The target is an H-type lectin domain-containing protein from Streptomycetaceae, and the sequence used here may be just one domain of it.

Target sequence: MSFIQTGKIDLRSDNPIETSGGNTSTFTRVTFPTPFPAGSNVVVLPLTQTFNGPETPGIRVHDVTNTGFLIRLNEVYAGATKSDGKHTTETIGWLAATV

The starting design is a 75-residue helical minibinder: QHEFSEEEDRELRRLARLMLFQARAMPENARTLRLILRALKRSTDPTERRLYEFVKEMVEADPELQRIVGFNFNS

The predicted pose of the binder on its target:
Amino acid sequence: MSFIQTGKIDLRSDNPIETSGGNTSTFTRVTFPTPFPAGSNVVVLPLTQTFNGPETPGIRVHDVTNTGFLIRLNEVYAGATKSDGKHTTETIGWLAATV
Amino acid sequence: QHEFSEEEDRELRRLARLMLFQARAMPENARTLRLILRALKRSTDPTERRLYEFVKEMVEADPELQRIVGFNFNS
């Protein structure tokens, strides 16, 4: 049984940044090709693979389970400067592991 | 004794660099990386051992990464 899975997804954002949790309407779901066993404690590390916009893409990961997770681009503050949240398409890798 | 091809090593180093880039980008990613490193540290899989060693090598060569990652590779 694999301890780690990896994959890639193309993501863009046409949405403003989000600074609070709970609303997932702008997220994309990733389903693992092979689910981890039920009850596994799974963590996901996003892996930015491209840099196509003028700003480093920010990434939010949410709702990680043994079957998948939610992900979106969401540029975060670098100090006091707000992003508008929009970002052109990037290829985002991901690494999921049981811990 | 497992031997890794140059291509396999190149891919594992690329993965290590991407993981470390994400830890620089956000504190949450640094915390996630520490959990992954703890799991890799105890792994007996040769590929996972090799990945762990590349991450360790890169962190040990960079004082800023040592601070950001905050992982004890030697305990």
């Amino acid at each position: 049984m694999s301890f780690i899975q990896t994959g890639k997804i193309d993501l863009r954002s046409d949405n403003p940044i989000e600074t609070s949790g709970g609303n997932t309407s702008t997220f994309t779901r990733v389903t693992f090709p092979t689910p981890f066993p039920a009850g596994s404690n799974v963590v996901v590390l996003p892996l930015t693979q491209t840099f196509n916009g003028p700003e480093t893409p920010g990434i939010r990961v949410h709702d990680v389970t043994n079957t998948g997770f939610l992900i979106r681009l969401n540029e975060v503050y670098a100090g006091a400067t707000k992003s508008d949240g929009k970002h052109t398409t990037e290829t985002i890798g991901w690494l999921a592991a049981t811990v | 004794q497992h031997e890794f091809s140059e291509e396999e090593d190149r891919e594992l180093r690329r993965l290590a660099r991407l993981m470390l880039f994400q830890a620089r980008a956000m504190p949450e990613n640094a915390r996630t990386l520490r959990l992954i490193l703890r799991a890799l540290k105890r792994s007996t899989d040769p590929t996972e051992r090799r990945l762990y060693e590349f991450v360790k090598e890169m962190v040990e060569a960079d004082p800023e990464l040592q601070r950001i990652v905050g992982f004890n590779f030697n305990s």

The site is mostly strand, including the target's Ile4, Val43 to Thr48 and Leu95, bordered by loop residues such as Met1, Phe3 and Val99. Every structure and outcome here comes from computer prediction, and no binding has been measured. Each step mutates the binder and is compared with the baseline, the best design up to that point.

The binder's Leu18, in helix 1, rests against the target's Leu47, and its Asn29, in helix 2, against the target's Leu45. What do Leu18Ile and Asn29Arg do together? Predicted binding is far weaker. No reliable bound structure emerges, so there are no new contacts to read. A long, charged arginine may sit badly beside a leucine, but either mutation could be responsible.

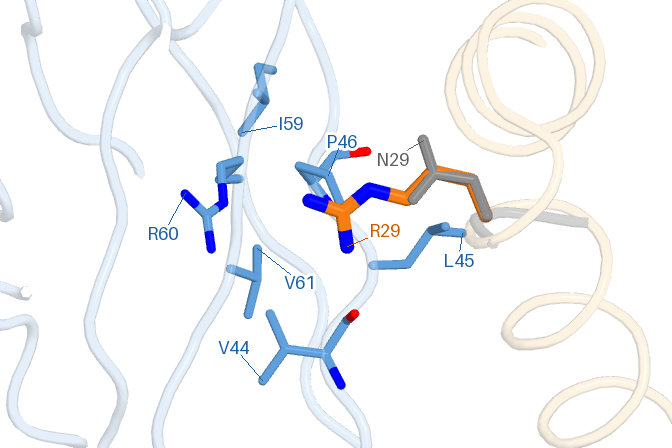
Asn29Arg laid onto the earlier pose near the target's Val44, Leu45 and Pro46, with the old side chain gray, the new one orange and target residues blue. Here and below, any dashes link polar atoms that lie close in one sampled model; the text follows the consensus of the predictions, so the two can differ.

Glu6, in helix 1, has no consistent contact with the target, while Glu48, in helix 3, lies against the target's Phe3 and Ile4. How does the pair Glu6Ser and Glu48Asp fare? Predicted affinity is essentially unchanged, and neither mutation is kept. Ser6 also makes no lasting contact. The shorter Asp48 keeps Phe3, loses Ile4 and hydrogen bonds to the target's Ser2, perhaps an even trade.

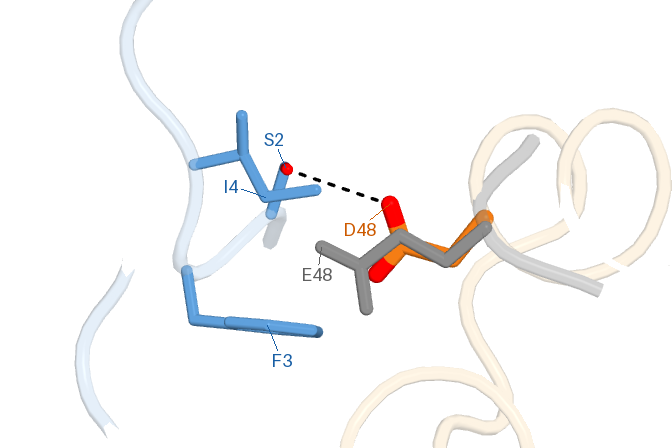
Glu48Asp beside the target's Ser2, Phe3 and Ile4.

What if Leu18Ile, at the contact with the target's Leu47, is paired with Asn29Tyr, at the contact with its Leu45? This combination is predicted to impair binding severely, and the binder cannot be placed with confidence. Isoleucine branches close to the backbone and suits a helix less well than leucine, while tyrosine may be too bulky. Since both pairs include Ile18, the substitutions at position 29 cannot be judged separately.

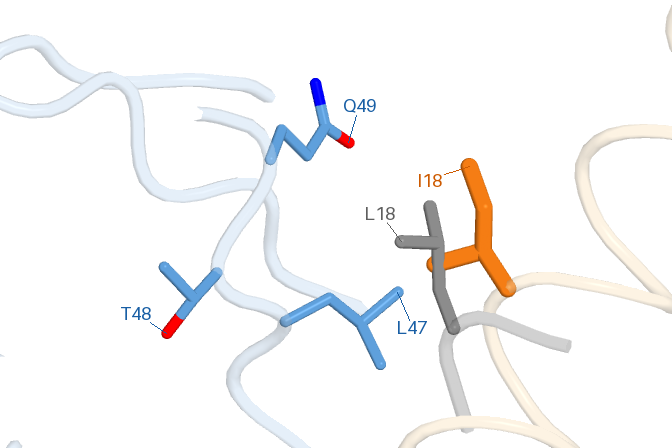
Leu18Ile beside the target's Leu47, Thr48 and Gln49.

Ala39, in helix 2, only grazes the target's Phe3, Thr98 and Val99. What follows from Ala39Tyr? Predicted affinity decreases sharply, and the model finds no dependable arrangement for the complex. The likely explanation is that the space beside the alanine is too small for an aromatic ring.

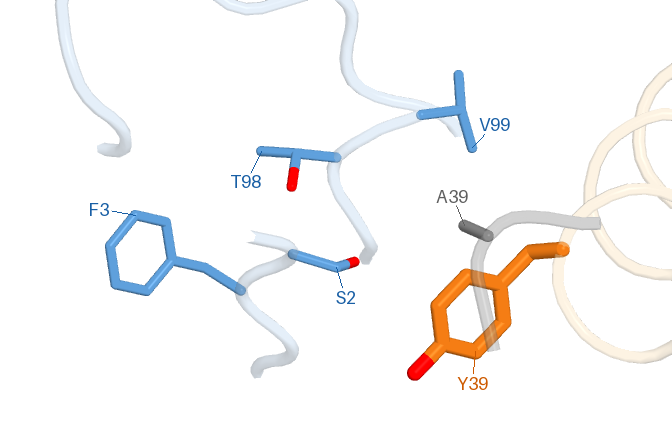
Ala39Tyr among the target's Ser2, Phe3, Thr98 and Val99.

Leu15, in helix 1, touches the target's Leu95, and Thr32, in helix 2, touches its Val43 and Leu45. What is the effect of Leu15Lys with Thr32His? The variant is predicted to bind much worse, with no trustworthy pose. One mutation brings a charge and the other a polar ring to a hydrocarbon surface, so either could plausibly disrupt it.

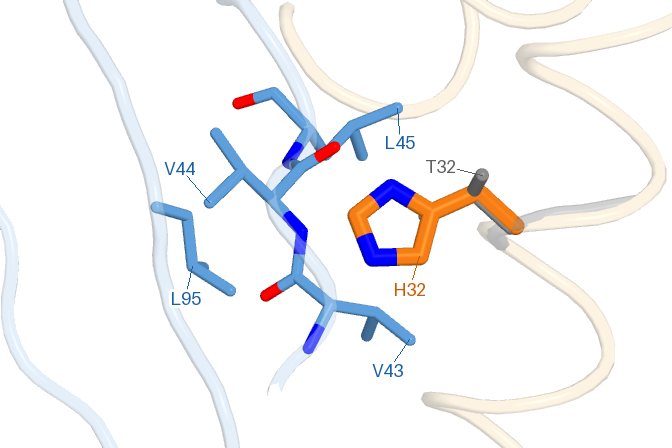
Thr32His laid onto the earlier pose near the target's Val43, Leu45 and Leu95.

How does Leu18Ala, on its own, affect a design whose Leu18 leans on the target's Leu47? Predicted binding is weaker. Ala18 still reaches Leu47, but the binder's Leu15 loses its contact with the target's Leu95. A methyl group buries less surface than leucine does, and it may leave this part of helix 1 less well seated.

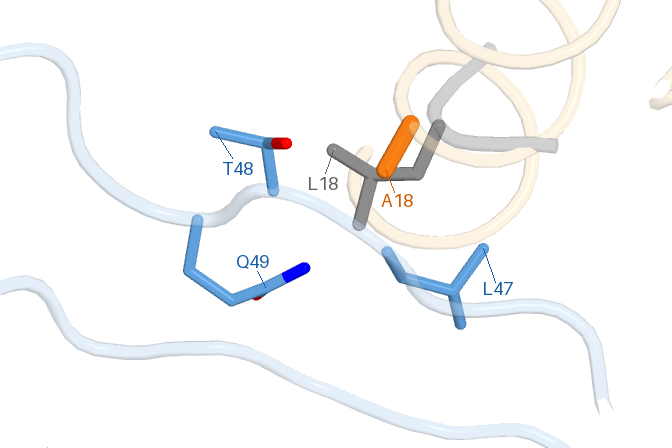
Leu18Ala next to the target's Leu47, Thr48 and Gln49.

And what happens when the same leucine facing the target's Leu47 undergoes Leu18Glu? Predicted affinity decreases. Glu18 only brushes the target's Leu47 and Gln49. Taken with the alanine result, this suggests that position 18 needs hydrophobic bulk in this pose, which a carboxylate cannot supply.

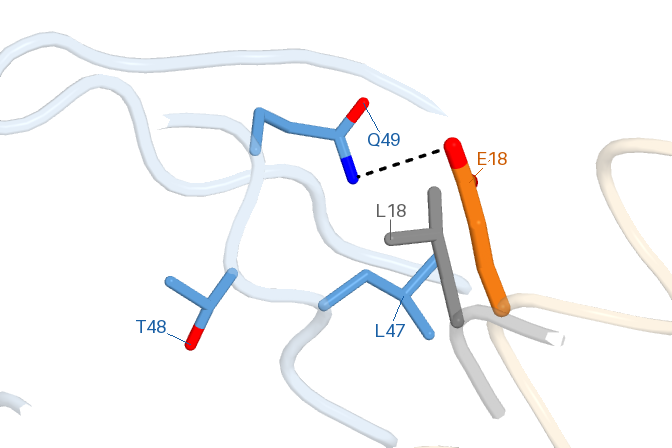
Leu18Glu next to the target's Leu47, Thr48 and Gln49.

Back at Ala39, with its faint contacts to the target's Phe3, Thr98 and Val99, what does Ala39Thr do? It is predicted to improve binding, and the variant becomes the baseline. Thr39 packs against Phe3 and hydrogen bonds to the backbone of Thr98. Threonine offers both a methyl and a hydroxyl, and it is apparently compact enough to fit where tyrosine does not.

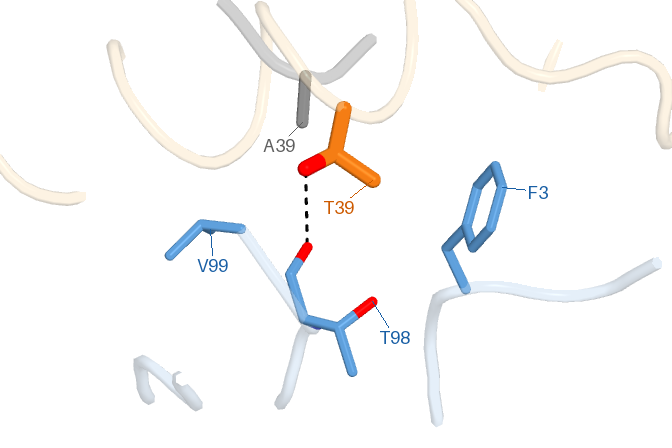
Ala39Thr among the target's Phe3, Thr98 and Val99.

Thr32 sits against the target's Val43 and Leu45. What comes of Thr32Ala? The design is predicted to bind worse. Ala32 makes only glancing contact with the target's Val43, Val44 and Leu45, although the binder's Ile36 gains a contact with the target's Ala97. Threonine's branched side chain probably fills space along this strand that alanine leaves empty.

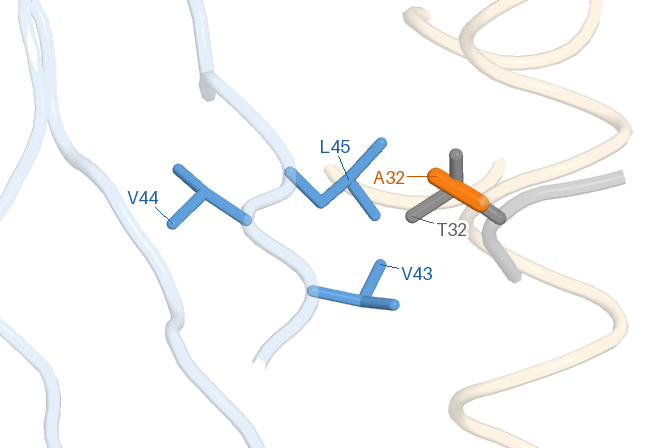
Thr32Ala facing the target's Val43, Val44 and Leu45.

In helix 1, Gln22 lies along the target's Leu45, Pro46 and Leu47 and hydrogen bonds to its Thr48, while Ala25 has no regular partner. What do Gln22Ser and Ala25Gln do together? Predicted affinity increases, and both are carried into the baseline. Ser22 touches Leu45 and hydrogen bonds to the backbone of Pro46, Gln25 takes over the bond to Thr48, and the binder's Phe21 now meets Thr48 as well. The pair seems to share out the strand's polar groups between neighboring helical turns, though this step cannot credit either mutation alone.

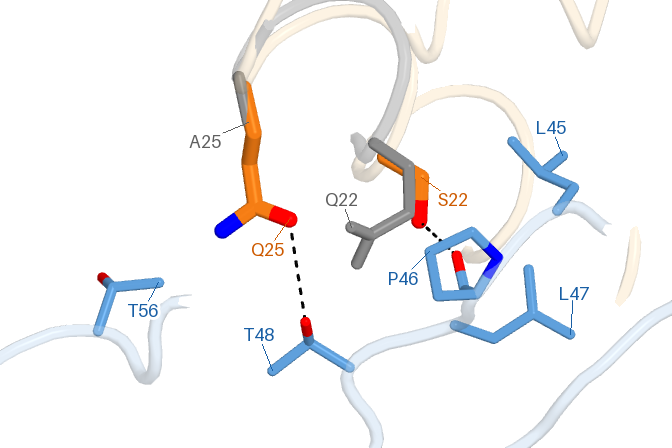
Gln22Ser and Ala25Gln along the target's Leu45, Pro46, Leu47 and Thr48.

Met19, in helix 1, covers the target's Leu45, Leu47 and Leu95, and Thr39 engages its Phe3 and the backbone of Thr98. How do Met19Phe and Thr39Asn change the picture? Predicted binding is much weaker. The binder shifts, Phe19 exchanges Leu47 for the target's Ile4, and Asn39 touches only its Val99. The binder's Leu15 and Leu18 also lose their former partners, while its Leu12 and Leu15 reach the target's Met1. A rigid ring replacing flexible methionine could be the cause, as could the lost hydrogen bond.

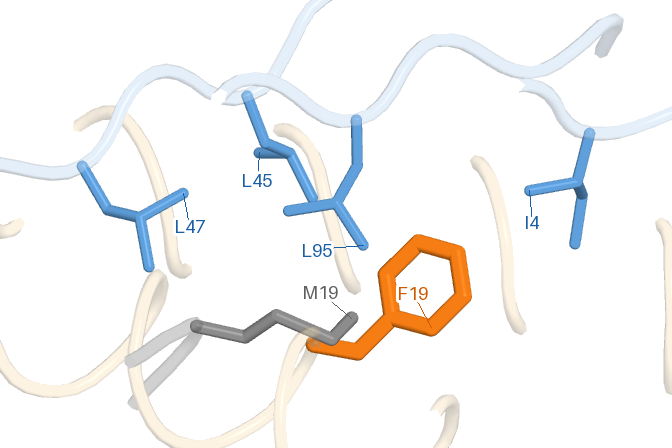
Met19Phe among the target's Ile4, Leu45, Leu47 and Leu95.

In the current baseline, Glu48 lies against the target's Ser2, Phe3 and Ile4, with hydrogen bonds to Ser2 and the backbone of the other two. What does Glu48Met bring? The variant is predicted to bind better and becomes the baseline. Met48 contacts only Phe3, and the pose moves. The binder's Leu12 and Leu15 now meet the target's Met1, and Leu15 also meets Ile4, while Leu15 leaves the target's Leu95 and Leu18 draws back from its Leu47 and Gln49. Methionine suits an aromatic neighbor and avoids burying a charge, which may outweigh the lost bonds. The Met1 contacts are unlikely to be the whole explanation, since the previous variant has them too.

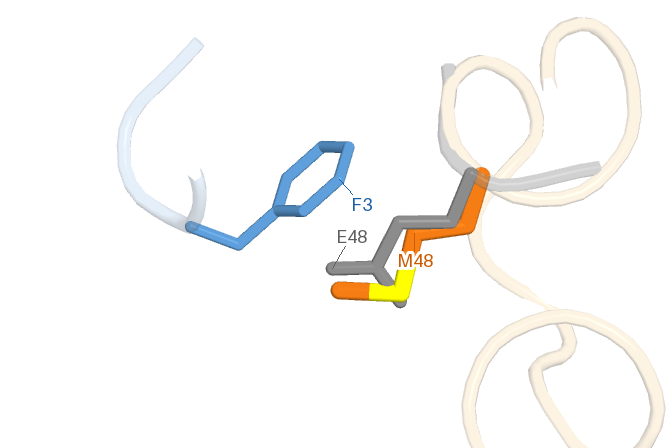
Glu48Met beside the target's Phe3, with the old binder laid onto the new pose.

Ser22 touches the target's Leu45 and bonds to its Pro46 backbone, and Leu51, in helix 3, rests on its Phe3. What results from Ser22Glu with Leu51Ile? The pair is predicted to impair binding. Glu22 meets the target's Pro46 and Leu47 and hydrogen bonds to its Thr48, but Ile51 has no stable contact. The binder moves, taking Leu12 and Leu15 away from the target's Met1 and Ile4. The new bonds apparently cannot make up for the lost packing, whichever mutation drives the change.

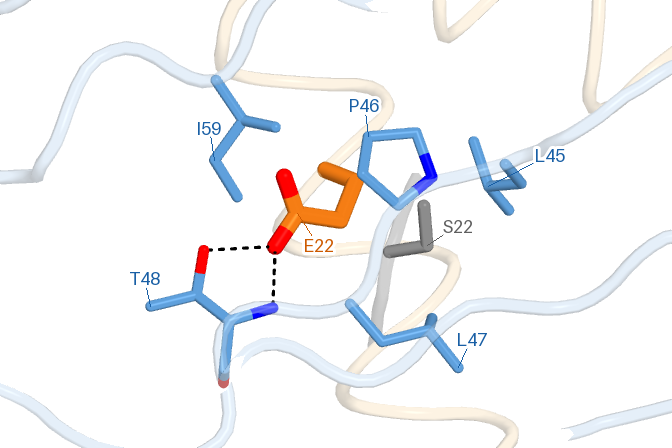
Ser22Glu near the target's Leu45, Pro46, Leu47 and Thr48.

Leu18 now only skims the target's Thr6, Leu47, Gln49 and Leu95, and Met48 lies on its Phe3. What about Leu18Trp with Met48Phe? Predicted affinity decreases steeply. Trp18 packs against Leu47 and Gln49, and Phe48 contacts the target's Ile4 in place of Phe3. The binder's Leu12 and Leu15 lose their hold on the target's Met1 and Ile4. One or both rings may be too large to let the helices sit as before.

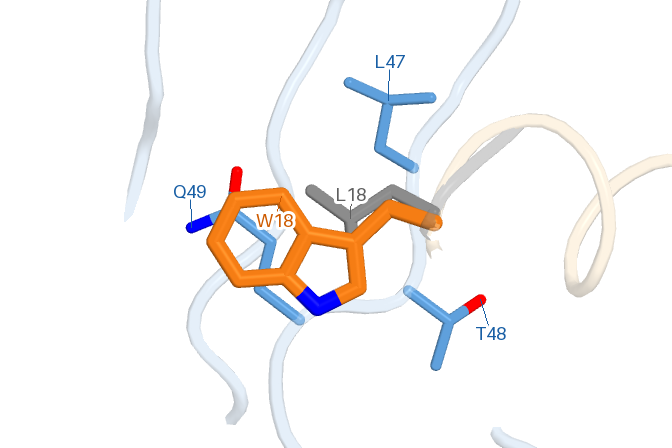
Leu18Trp near the target's Leu47, Thr48 and Gln49, with the old binder laid onto the new pose.

Gln25 lies against the target's Leu47 and Thr48 and hydrogen bonds to the Thr48 backbone. What does Gln25Leu do? Predicted binding is far weaker. Leu25 contacts the target's Thr56 instead, and the binder's Leu15 and Leu18 return to their earlier partners as the contacts with the target's Met1 and Ile4 disappear. Leucine has no polar group to offer the backbone, so an anchor is probably lost.

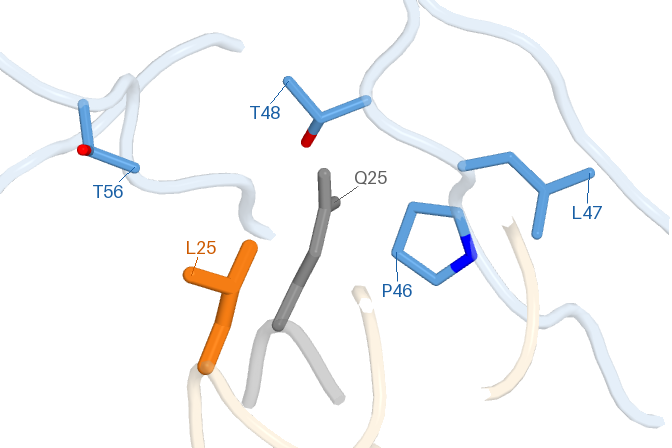
Gln25Leu near the target's Leu47, Thr48 and Thr56.

Leu33, in helix 2, is in contact with the target's Leu45. How does Leu33Lys fare? It is predicted to impair binding greatly, and no convincing complex is found. Burying a charge against Leu45 would be costly, and the lysine might also disturb packing between the binder's own helices.

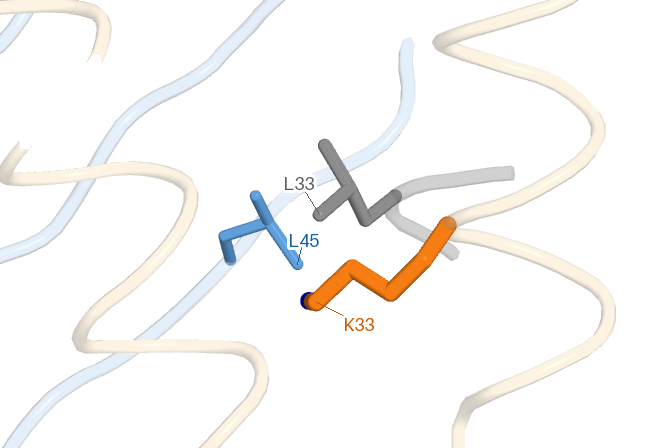
Leu33Lys laid onto the earlier pose beside the target's Leu45.

Gln25, on the target's Leu47 and Thr48, can also be exchanged for a side chain of similar length. What is the outcome of Gln25Met? The design is predicted to bind far worse. Met25 scarcely reaches the target's Thr56, the pose shifts, and the contacts with its Met1 and Ile4 are lost. Since both leucine and methionine give large predicted losses, the important feature is probably glutamine's amide and its bond to the Thr48 backbone.

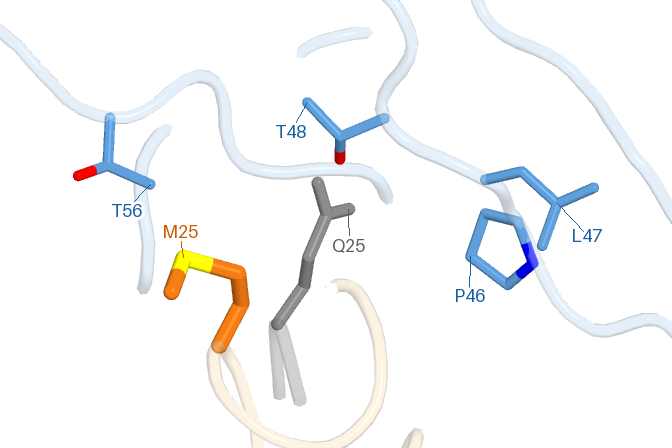
Gln25Met near the target's Leu47, Thr48 and Thr56.

The best design overall carries Gln22Ser, Ala25Gln, Ala39Thr and Glu48Met. It has a confidently modelled interface and is predicted to bind far better than the starting design.

Final sequence: QHEFSEEEDRELRRLARLMLFSARQMPENARTLRLILRTLKRSTDPTMRRLYEFVKEMVEADPELQRIVGFNFNS

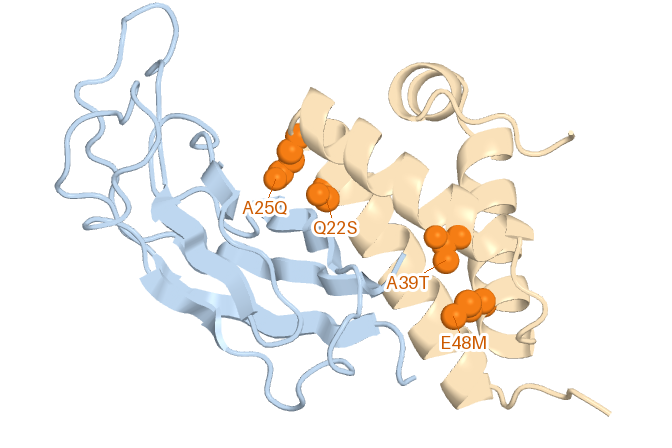
The final complex, with the target pale blue, the binder pale orange and the side chains that differ from the start as orange spheres.

Against this target, the predictions favor a hydrophobic face with a few well-placed hydrogen bonds. The binder's Met19, Thr32, Leu33 and Ile36 surround the target's Leu45, with Met19 also reaching its Leu95, and Thr32 and Ile36 its Val43. The binder's Leu12 and Leu15 cover the target's Met1, while Met48 and Leu51 rest on its Phe3. These positions appear to suit medium-sized, uncharged side chains, and leucine remains the preferred residue among those tried at position 18.

The favored polar contacts are with the target's backbone: a small Ser22 and Asn29 bond to Pro46, and the amide of Gln25 to Thr48. Position 39 favors a compact threonine, which in the final pose lies against the target's Val99.

The predictions disfavor a charge at binder positions 18 and 33, alanine at 18 and 32, tyrosine at 39, and hydrophobic replacements for Gln25. Every variant that adds an aromatic ring is also predicted to bind much worse, although most carry a second mutation that may share the blame.